The surface this nanobody covers is built around the exposed edge of a β-strand, with loops on either side and the start of a helix nearby. It belongs to a Roadblock/LAMTOR2 domain-containing protein from Ferroglobus. All structures and effects described here come from computation, not from experiment.

The target sequence is: MRSKIAGILEPIAEDEAIAGVVLYRIDGTLIYSKLKRDPKLVLALHNLEEQIKSMLYYIFTRNLKDSVIETADFRFDLRPISKTLVLGIIYYPSHYHKLDVDIKTIINNLRSYLF

The starting nanobody is: EVQLVESGGGLVQPGGSLRLSCAASGRTDSLQIMAWFRQAPGQEREFVAGIVILEGTTLYADSVRGRFTNSRDNSKNTLYLQMNSLRAEDTAVYYCAADSTFVLDGYSDPADYDYWGQGTLVTVSS

Predicted structure:
């Protein structure tokens, strides 16, 4: 059976402005990942592993709505979609004007499937 | 694309050990999961072990947990399966598989993997 989560998130992951998409459970468990082919992205995620885990902790303990980590090459937008799930959208900042996908609608579709 | 080549299969006695290798080449930068599957004669392919690339975590089928160890050498783009305490039921063709999308609920389904090697035979017999 094909993953429904992957089908719902694929339009975000394919958008020209988006470098990658990750879905975390609040405890740090990775549920979904799809990244563009970019060695800088893999390195950036590896280097930010502790910061991302710390941000998940603060999202849980401080009830943060949106959290952002921005580097020279990427912007990591961590947004809770429920009490236990955090969607990470990784942007190319230089490509913001090219964003075409309706992220809000896709998040609503994901929430409808999961809850 | 991605090419996967398995090696290290052979004949081994029960209780013995064997180490399989899977060399990955091509556009490997986007891979999110690499895994081992196996297929015994007359059976469907079954998940053996996997590595979630982004996290480095390993996943195991219950039948091999504690006996097999999955690992990856990033510098060589190579996935390894160390198989210890081998049993006759481990006899199968072992396949390396990989995909550019990881989903936690789908990692054990062969249909979710786009890239496959040609397999290496492991025979556990006296």
């Amino acid at each position: 059976m094909r993953s429904k989560i992957a089908g719902i998130l694929e339009p975000i992951a394919e958008d020209e402005a988006i470098a990658g998409v990750v879905l975390y459970r609040i405890d740090g468990t990775l549920i979904y990942s799809k990244l563009k082919r970019d060695p800088k992205l893999v390195l950036a995620l590896h280097n930010l592993e502790e910061q991302i885990k710390s941000m998940l902790y603060y999202i849980f303990t401080r009830n943060l709505k949106d959290s952002v980590i921005e580097t020279a090459d990427f912007r990591f937008d961590l947004r809770p979609i429920s009490k236990t799930l955090v969607l990470g959208i990784i942007y190319y900042p230089s490509h913001y004007h090219k964003l075409d996908v309706d992220i809000k609608t896709i998040i609503n579709n994901l929430r409808s499937y999961l809850f | 694309e991605v090419q996967l080549v398995e090696s290290g299969g052979g004949l081994v006695q029960p209780g013995g050990s064997l180490r399989l290798s899977c060399a990955a080449s091509g556009r490997t930068d986007s891979l999110q999961i690499m895994a081992w599957f196996r297929q015994a004669p007359g059976q469907e392919r079954e998940f053996v072990a996997g590595i979630v690339i982004l996290e480095g975590t390993t996943l195991y089928a219950d039948s091999v947990r504690g006996r097999f160890t999955n690992s990856r050498d990033n510098s060589k783009n190579t996935l390894y399966l160390q198989m210890n305490s081998l049993r006759a039921e481990d006899t199968a063709v072992y396949y390396c598989a990989a995909d550019s999308t990881f989903v936690l609920d789908g990692y054990s389904d062969p249909a979710d993997y786009d890239y496959w090697g040609q397999g290496t035979l492991v025979t556990v017999s006296s």

Residues are numbered sequentially along each chain, not by an antibody scheme. Each trial edits the parent, meaning the best design so far, and is compared with it.

What does Q32L/A111S do? The binder's Q32, in CDR1, hydrogen-bonds to target S33 and rests against S33 and L35, while A111 in CDR3 has no lasting contact. The calculation strongly disfavors the pair, and the variant has no reliable pose. Leucine cannot make glutamine's side-chain hydrogen bond, which is a plausible cause, though the two edits are not separated.

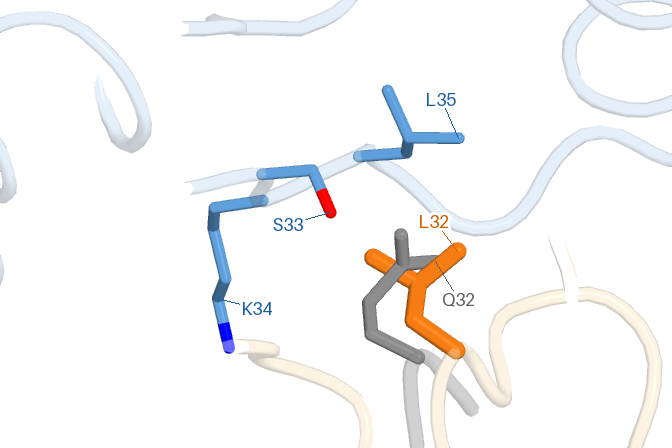
Q32L beside target S33, K34 and L35, with the old side chain in gray, the new one in orange and target residues in blue. Only one of the repeated predictions is pictured each time, with dashes for its possible hydrogen bonds; only those that persist from model to model count as bonds in the text.

How does E55D/S100R fare? In CDR2, E55 lies on target L30, near the like charge of target E49. In CDR3, S100 hydrogen-bonds to target K34. The pair is predicted to be neutral, so the parent stays. D55 only grazes L30, and R100 brushes S33 and K34 without the hydrogen bond, suggesting that neither original contact is essential.

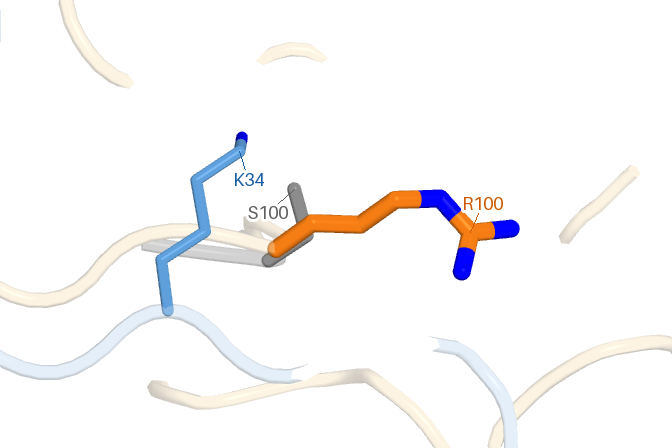
S100R, shown with target K34.

What about L54D/F102T? CDR2's L54 leans on target L30 and L45. CDR3's F102 covers target L30 and I31, and its backbone hydrogen-bonds to that of S33. The predicted effect is strongly negative, and the model cannot place the binder with confidence. Both edits put small polar groups against a greasy patch, so either could be responsible.

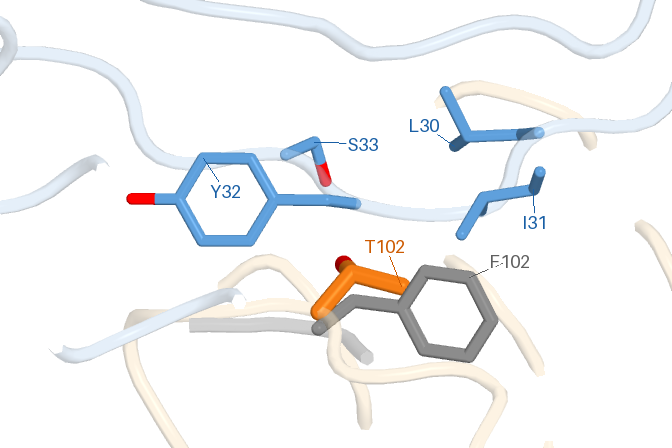
F102T, laid onto the parent's pose, with target L30, I31, Y32 and S33.

What happens with the hydrophobic swaps V52I/F102I? V52 in CDR2 just reaches target L30, next to where F102 sits on L30 and I31. By the model, this variant is much less likely to bind, and no dependable pose emerges. A branched isoleucine may be a poor substitute for a flat ring, although crowding at position 52 could also contribute.

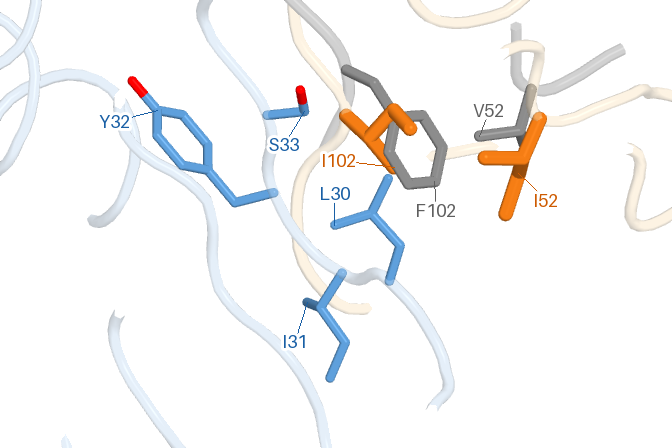
F102I and V52I, with target L30, I31, Y32 and S33.

And T101S/F102L? Besides replacing the ring that covers target L30 and I31, this changes CDR3's T101, which rests on target Y32 and hydrogen-bonds to K34. The pair is predicted to be highly deleterious, again with an uncertain pose. Serine keeps the hydroxyl but loses a methyl, and leucine offers less flat surface than phenylalanine, so packing may suffer at both positions.

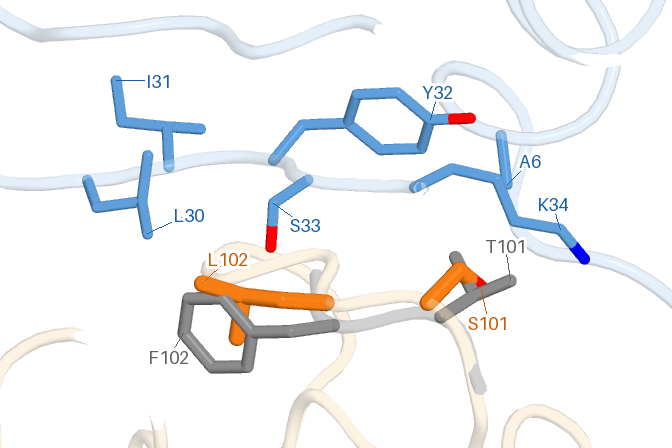
F102L and T101S, with target A6, L30, I31, Y32, S33 and K34.

What does E55L do alone? It removes the binder's negative charge near target E49, at a position that lies on L30. The calculation finds no real difference, and the edit is dropped. Leucine still sits against L30, so the repulsion from E49 appears to cost little.

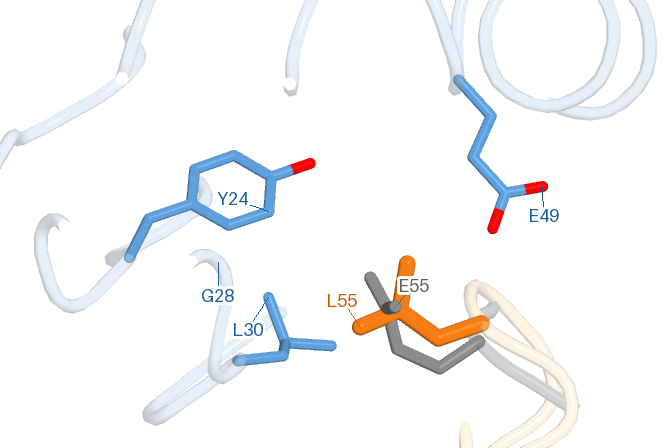
E55L, with target Y24, G28, L30 and E49.

Where does F102Y/Y115L lead? It adds a hydroxyl to the ring over target L30 and I31, and replaces Y115, a CDR3 residue with no persistent contact. The predicted effect is neutral, and the parent is unchanged. Y102 keeps the packing and the backbone bond to S33, and also reaches target Y32. L115 stays off the target, while the binder's E55 gains a hydrogen bond to the L30 backbone. Retaining an aromatic ring probably preserves the fit.

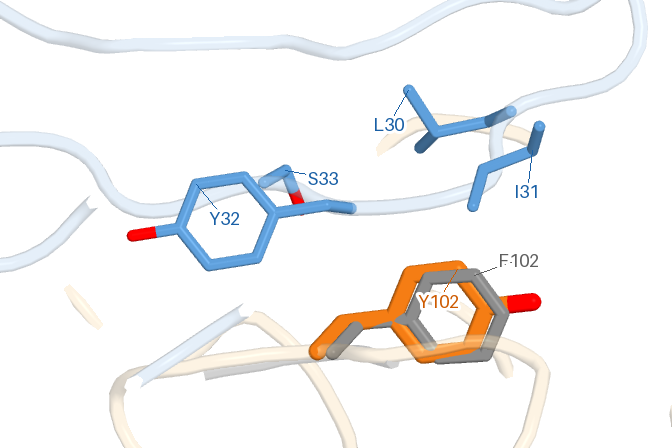
F102Y, with target L30, I31, Y32 and S33.

Does L104I change anything? CDR3's L104 touches target I31 and pairs with it backbone to backbone. The variant is expected to bind about as well as the parent and is not kept. Isoleucine maintains both interactions, while the binder's V103 picks up target I5 and its D105 hydrogen-bonds to target S3. A main-chain bond can survive a side-chain swap, which may explain the tolerance.

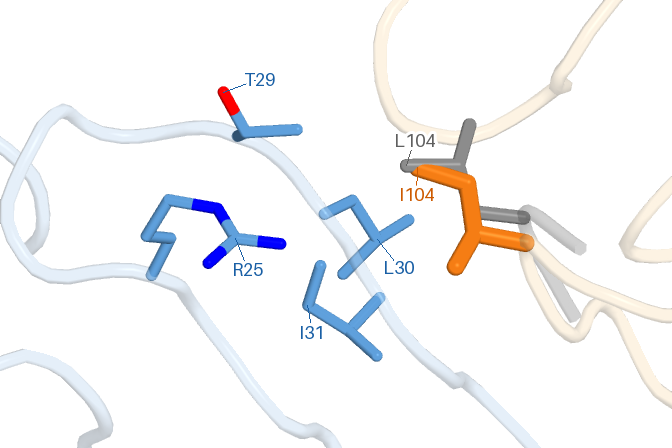
L104I, with target R25, T29, L30 and I31.

What comes of F102M/D109W? The ring on target L30 and I31 becomes a flexible chain, and CDR3's D109, which skims target M1, becomes bulky. This is expected to be a much weaker binder. Yet M102 keeps the old contacts and adds target Y32, W109 still only skims M1, and the binder's L54 gains target L35. These contacts do not explain the drop.

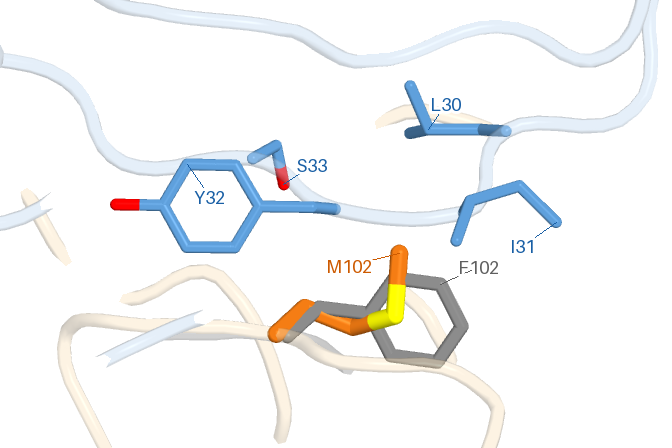
F102M, with target L30, I31, Y32 and S33.

How about S100E? This puts an acid in place of the serine that hydrogen-bonds to target K34. The edit is favored by the calculation, and the variant becomes the parent. E100 only brushes target S33, K34 and L35, while the binder's V103 gains target A6. A negative charge may suit a stretch carrying K34, K36 and R37. That remains an inference, especially as arginine here brought no net penalty when paired with E55D.

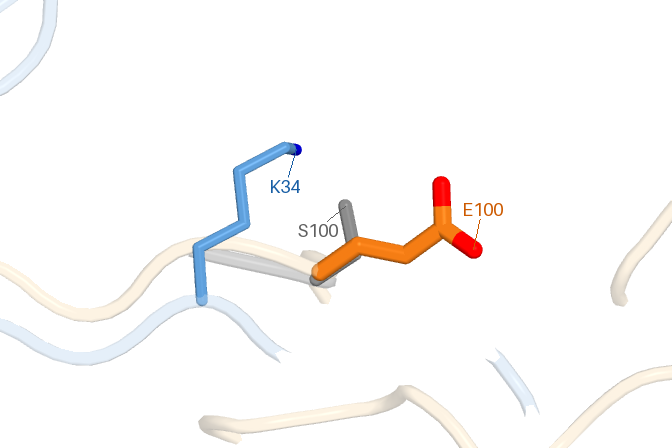
S100E, shown with target K34.

What does F102M do by itself in this new parent? Here too, F102 covers target L30 and I31 and bonds to the S33 backbone. The predicted effect is negative. Methionine preserves those contacts and adds target Y32, and the binder's A111 meets target M1. Since this edit stands alone, it is the clearest evidence that position 102 prefers a ring, perhaps because a rigid, flat side chain seats better on this patch.

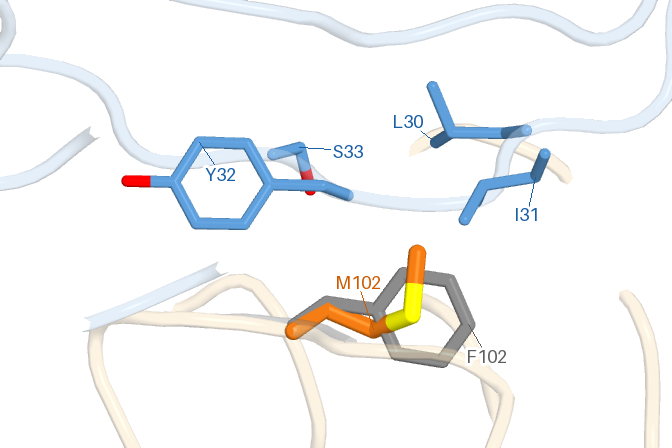
F102M as a single edit, with target L30, I31, Y32 and S33.

What follows from D99S? In the parent, CDR3's D99 forms a salt bridge with target R2. The edit is predicted to be neutral and is left behind. S99 makes no stable contact, but the binder's A111 settles against target M1 and its D112 hydrogen-bonds to the S3 backbone. Those gains may offset the loss, or the salt bridge may contribute little.

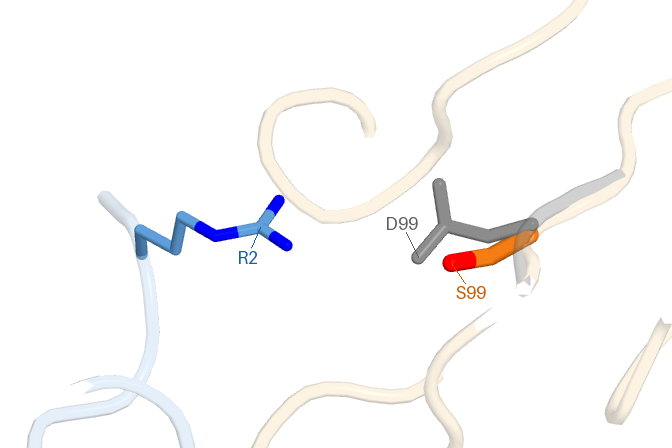
D99S, shown with target R2.

How does D29F/E55Q compare? CDR1's D29 rests against target R37 and P39, and E55 lies on target L30. The pair is predicted to be beneficial, and both edits are carried forward. F29 spreads across R37, D38 and P39. Q55 stays on L30 and hydrogen-bonds to the backbone at target G28 and L30, and the binder's Y115 gains a hydrogen bond to R37.

A ring can lie along arginine and proline, while an amide can donate hydrogen bonds that a charged glutamate cannot. Since aspartate and leucine at 55 brought no gain, those bonds may matter more than losing the charge, but neither edit can be credited alone.

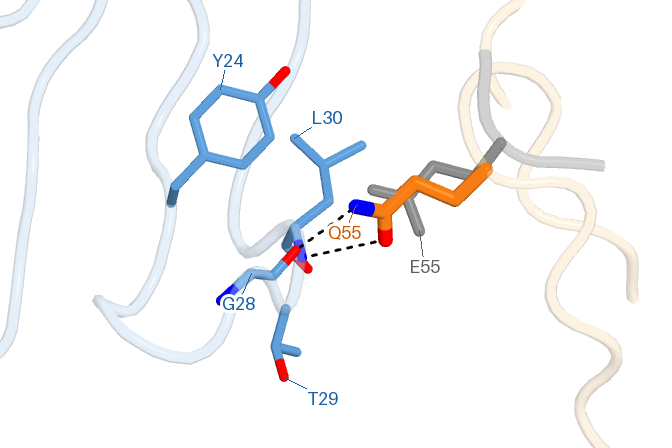
E55Q, with target Y24, G28, T29 and L30.

What is the effect of R27M/L104A? CDR1's R27 sits close to target R37, positive beside positive, and L104 has its side-chain and backbone contacts with target I31. This variant is expected to be a stronger binder and takes over as the parent. M27 lies against R37 without the repulsion, A104 keeps both kinds of contact with I31, and the binder's V103 reaches target I5. Charge relief is a plausible reason, though the smaller residue at 104 may also help the loop settle.

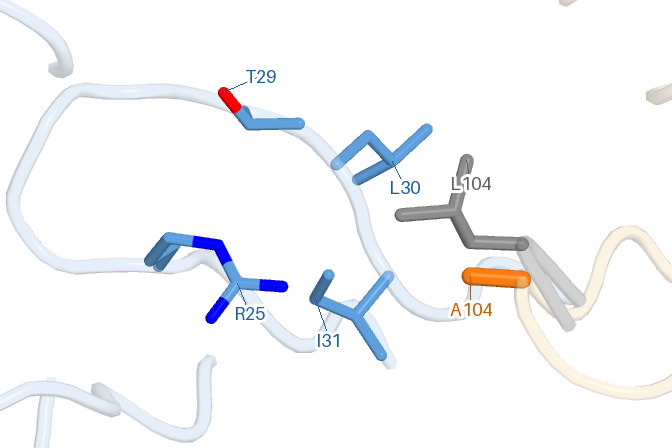
L104A, with target R25, T29, L30 and I31.

Does Y115F make a difference? In this parent, the binder's Y115 makes only glancing contact with target R37. The calculation rates the two designs about equally, so tyrosine stays. F115 is just as marginal, and a salt bridge from framework residue E1 to R37 disappears. Neither that bridge nor the hydroxyl seems to carry much weight.

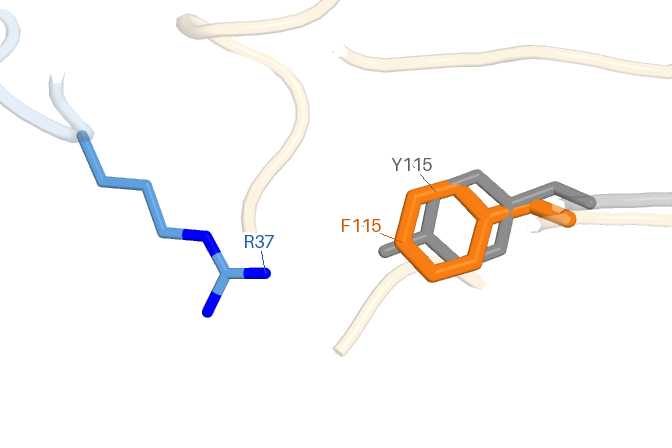
Y115F, shown with target R37.

What does Q32H bring? The binder's Q32 still hydrogen-bonds to target S33 and packs against S33 and L35. With histidine, binding is much less likely according to the model. H32 holds no steady contact, the pose shifts, and the binder's E1 and S30 both lose target R37. Histidine is polar, but its ring probably cannot reproduce glutamine's reach and bonding geometry. That reading also fits the earlier Q32L pair.

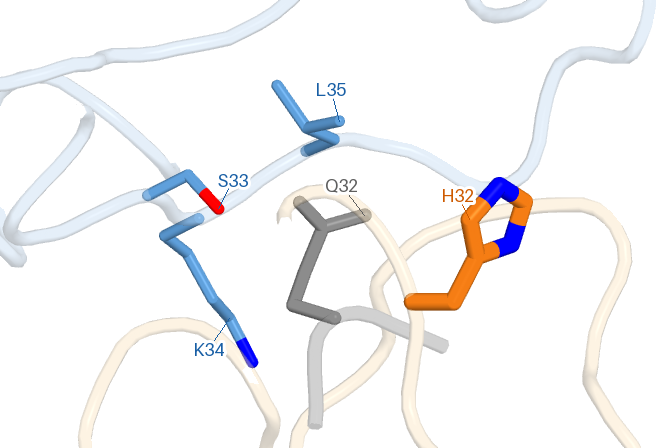
Q32H, with target S33, K34 and L35.

The best design overall carries R27M/D29F/E55Q/S100E/L104A. The calculation favors it over the start by a wide margin and is confident in its interface, where E100 now forms a salt bridge with target R37.

Its sequence is: EVQLVESGGGLVQPGGSLRLSCAASGMTFSLQIMAWFRQAPGQEREFVAGIVILQGTTLYADSVRGRFTNSRDNSKNTLYLQMNSLRAEDTAVYYCAADETFVADGYSDPADYDYWGQGTLVTVSS

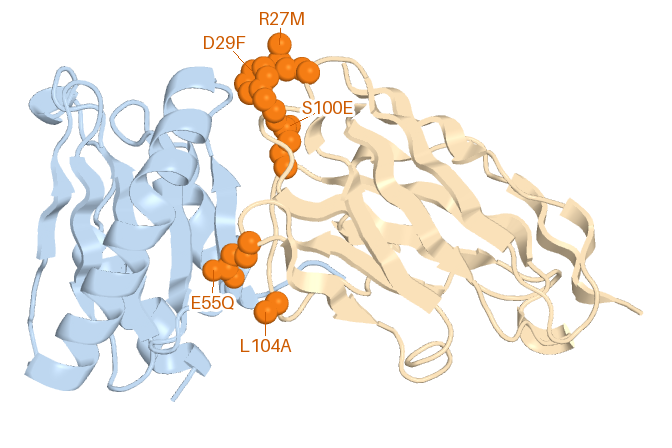
The final complex, with the target in pale blue, the binder in pale orange and side chains that differ from the start as orange spheres.

For this target, the predictions favor a CDR3 that runs along the exposed strand, with binder positions 102 and 104 bonding to the backbone of target S33 and I31. They favor an aromatic ring at 102 over target L30 and I31, while alanine is enough at 104. Glutamine at binder position 32 appears to be a second anchor, against target S33 and L35. The best design also retains T101, V103 and L54 as packing partners, though none is tested alone.

Around that core, the predictions favor glutamate at 100 near the target's basic loop. With the caveat that these edits come in pairs, they also favor methionine at 27 and phenylalanine at 29 against target R37, and glutamine at 55 for the backbone of target G28 and L30. Binder positions 99 and 115 look forgiving. What the predictions argue against is replacing Q32, removing the ring at 102 and, more tentatively, placing a positive charge at 27 beside the target's R37.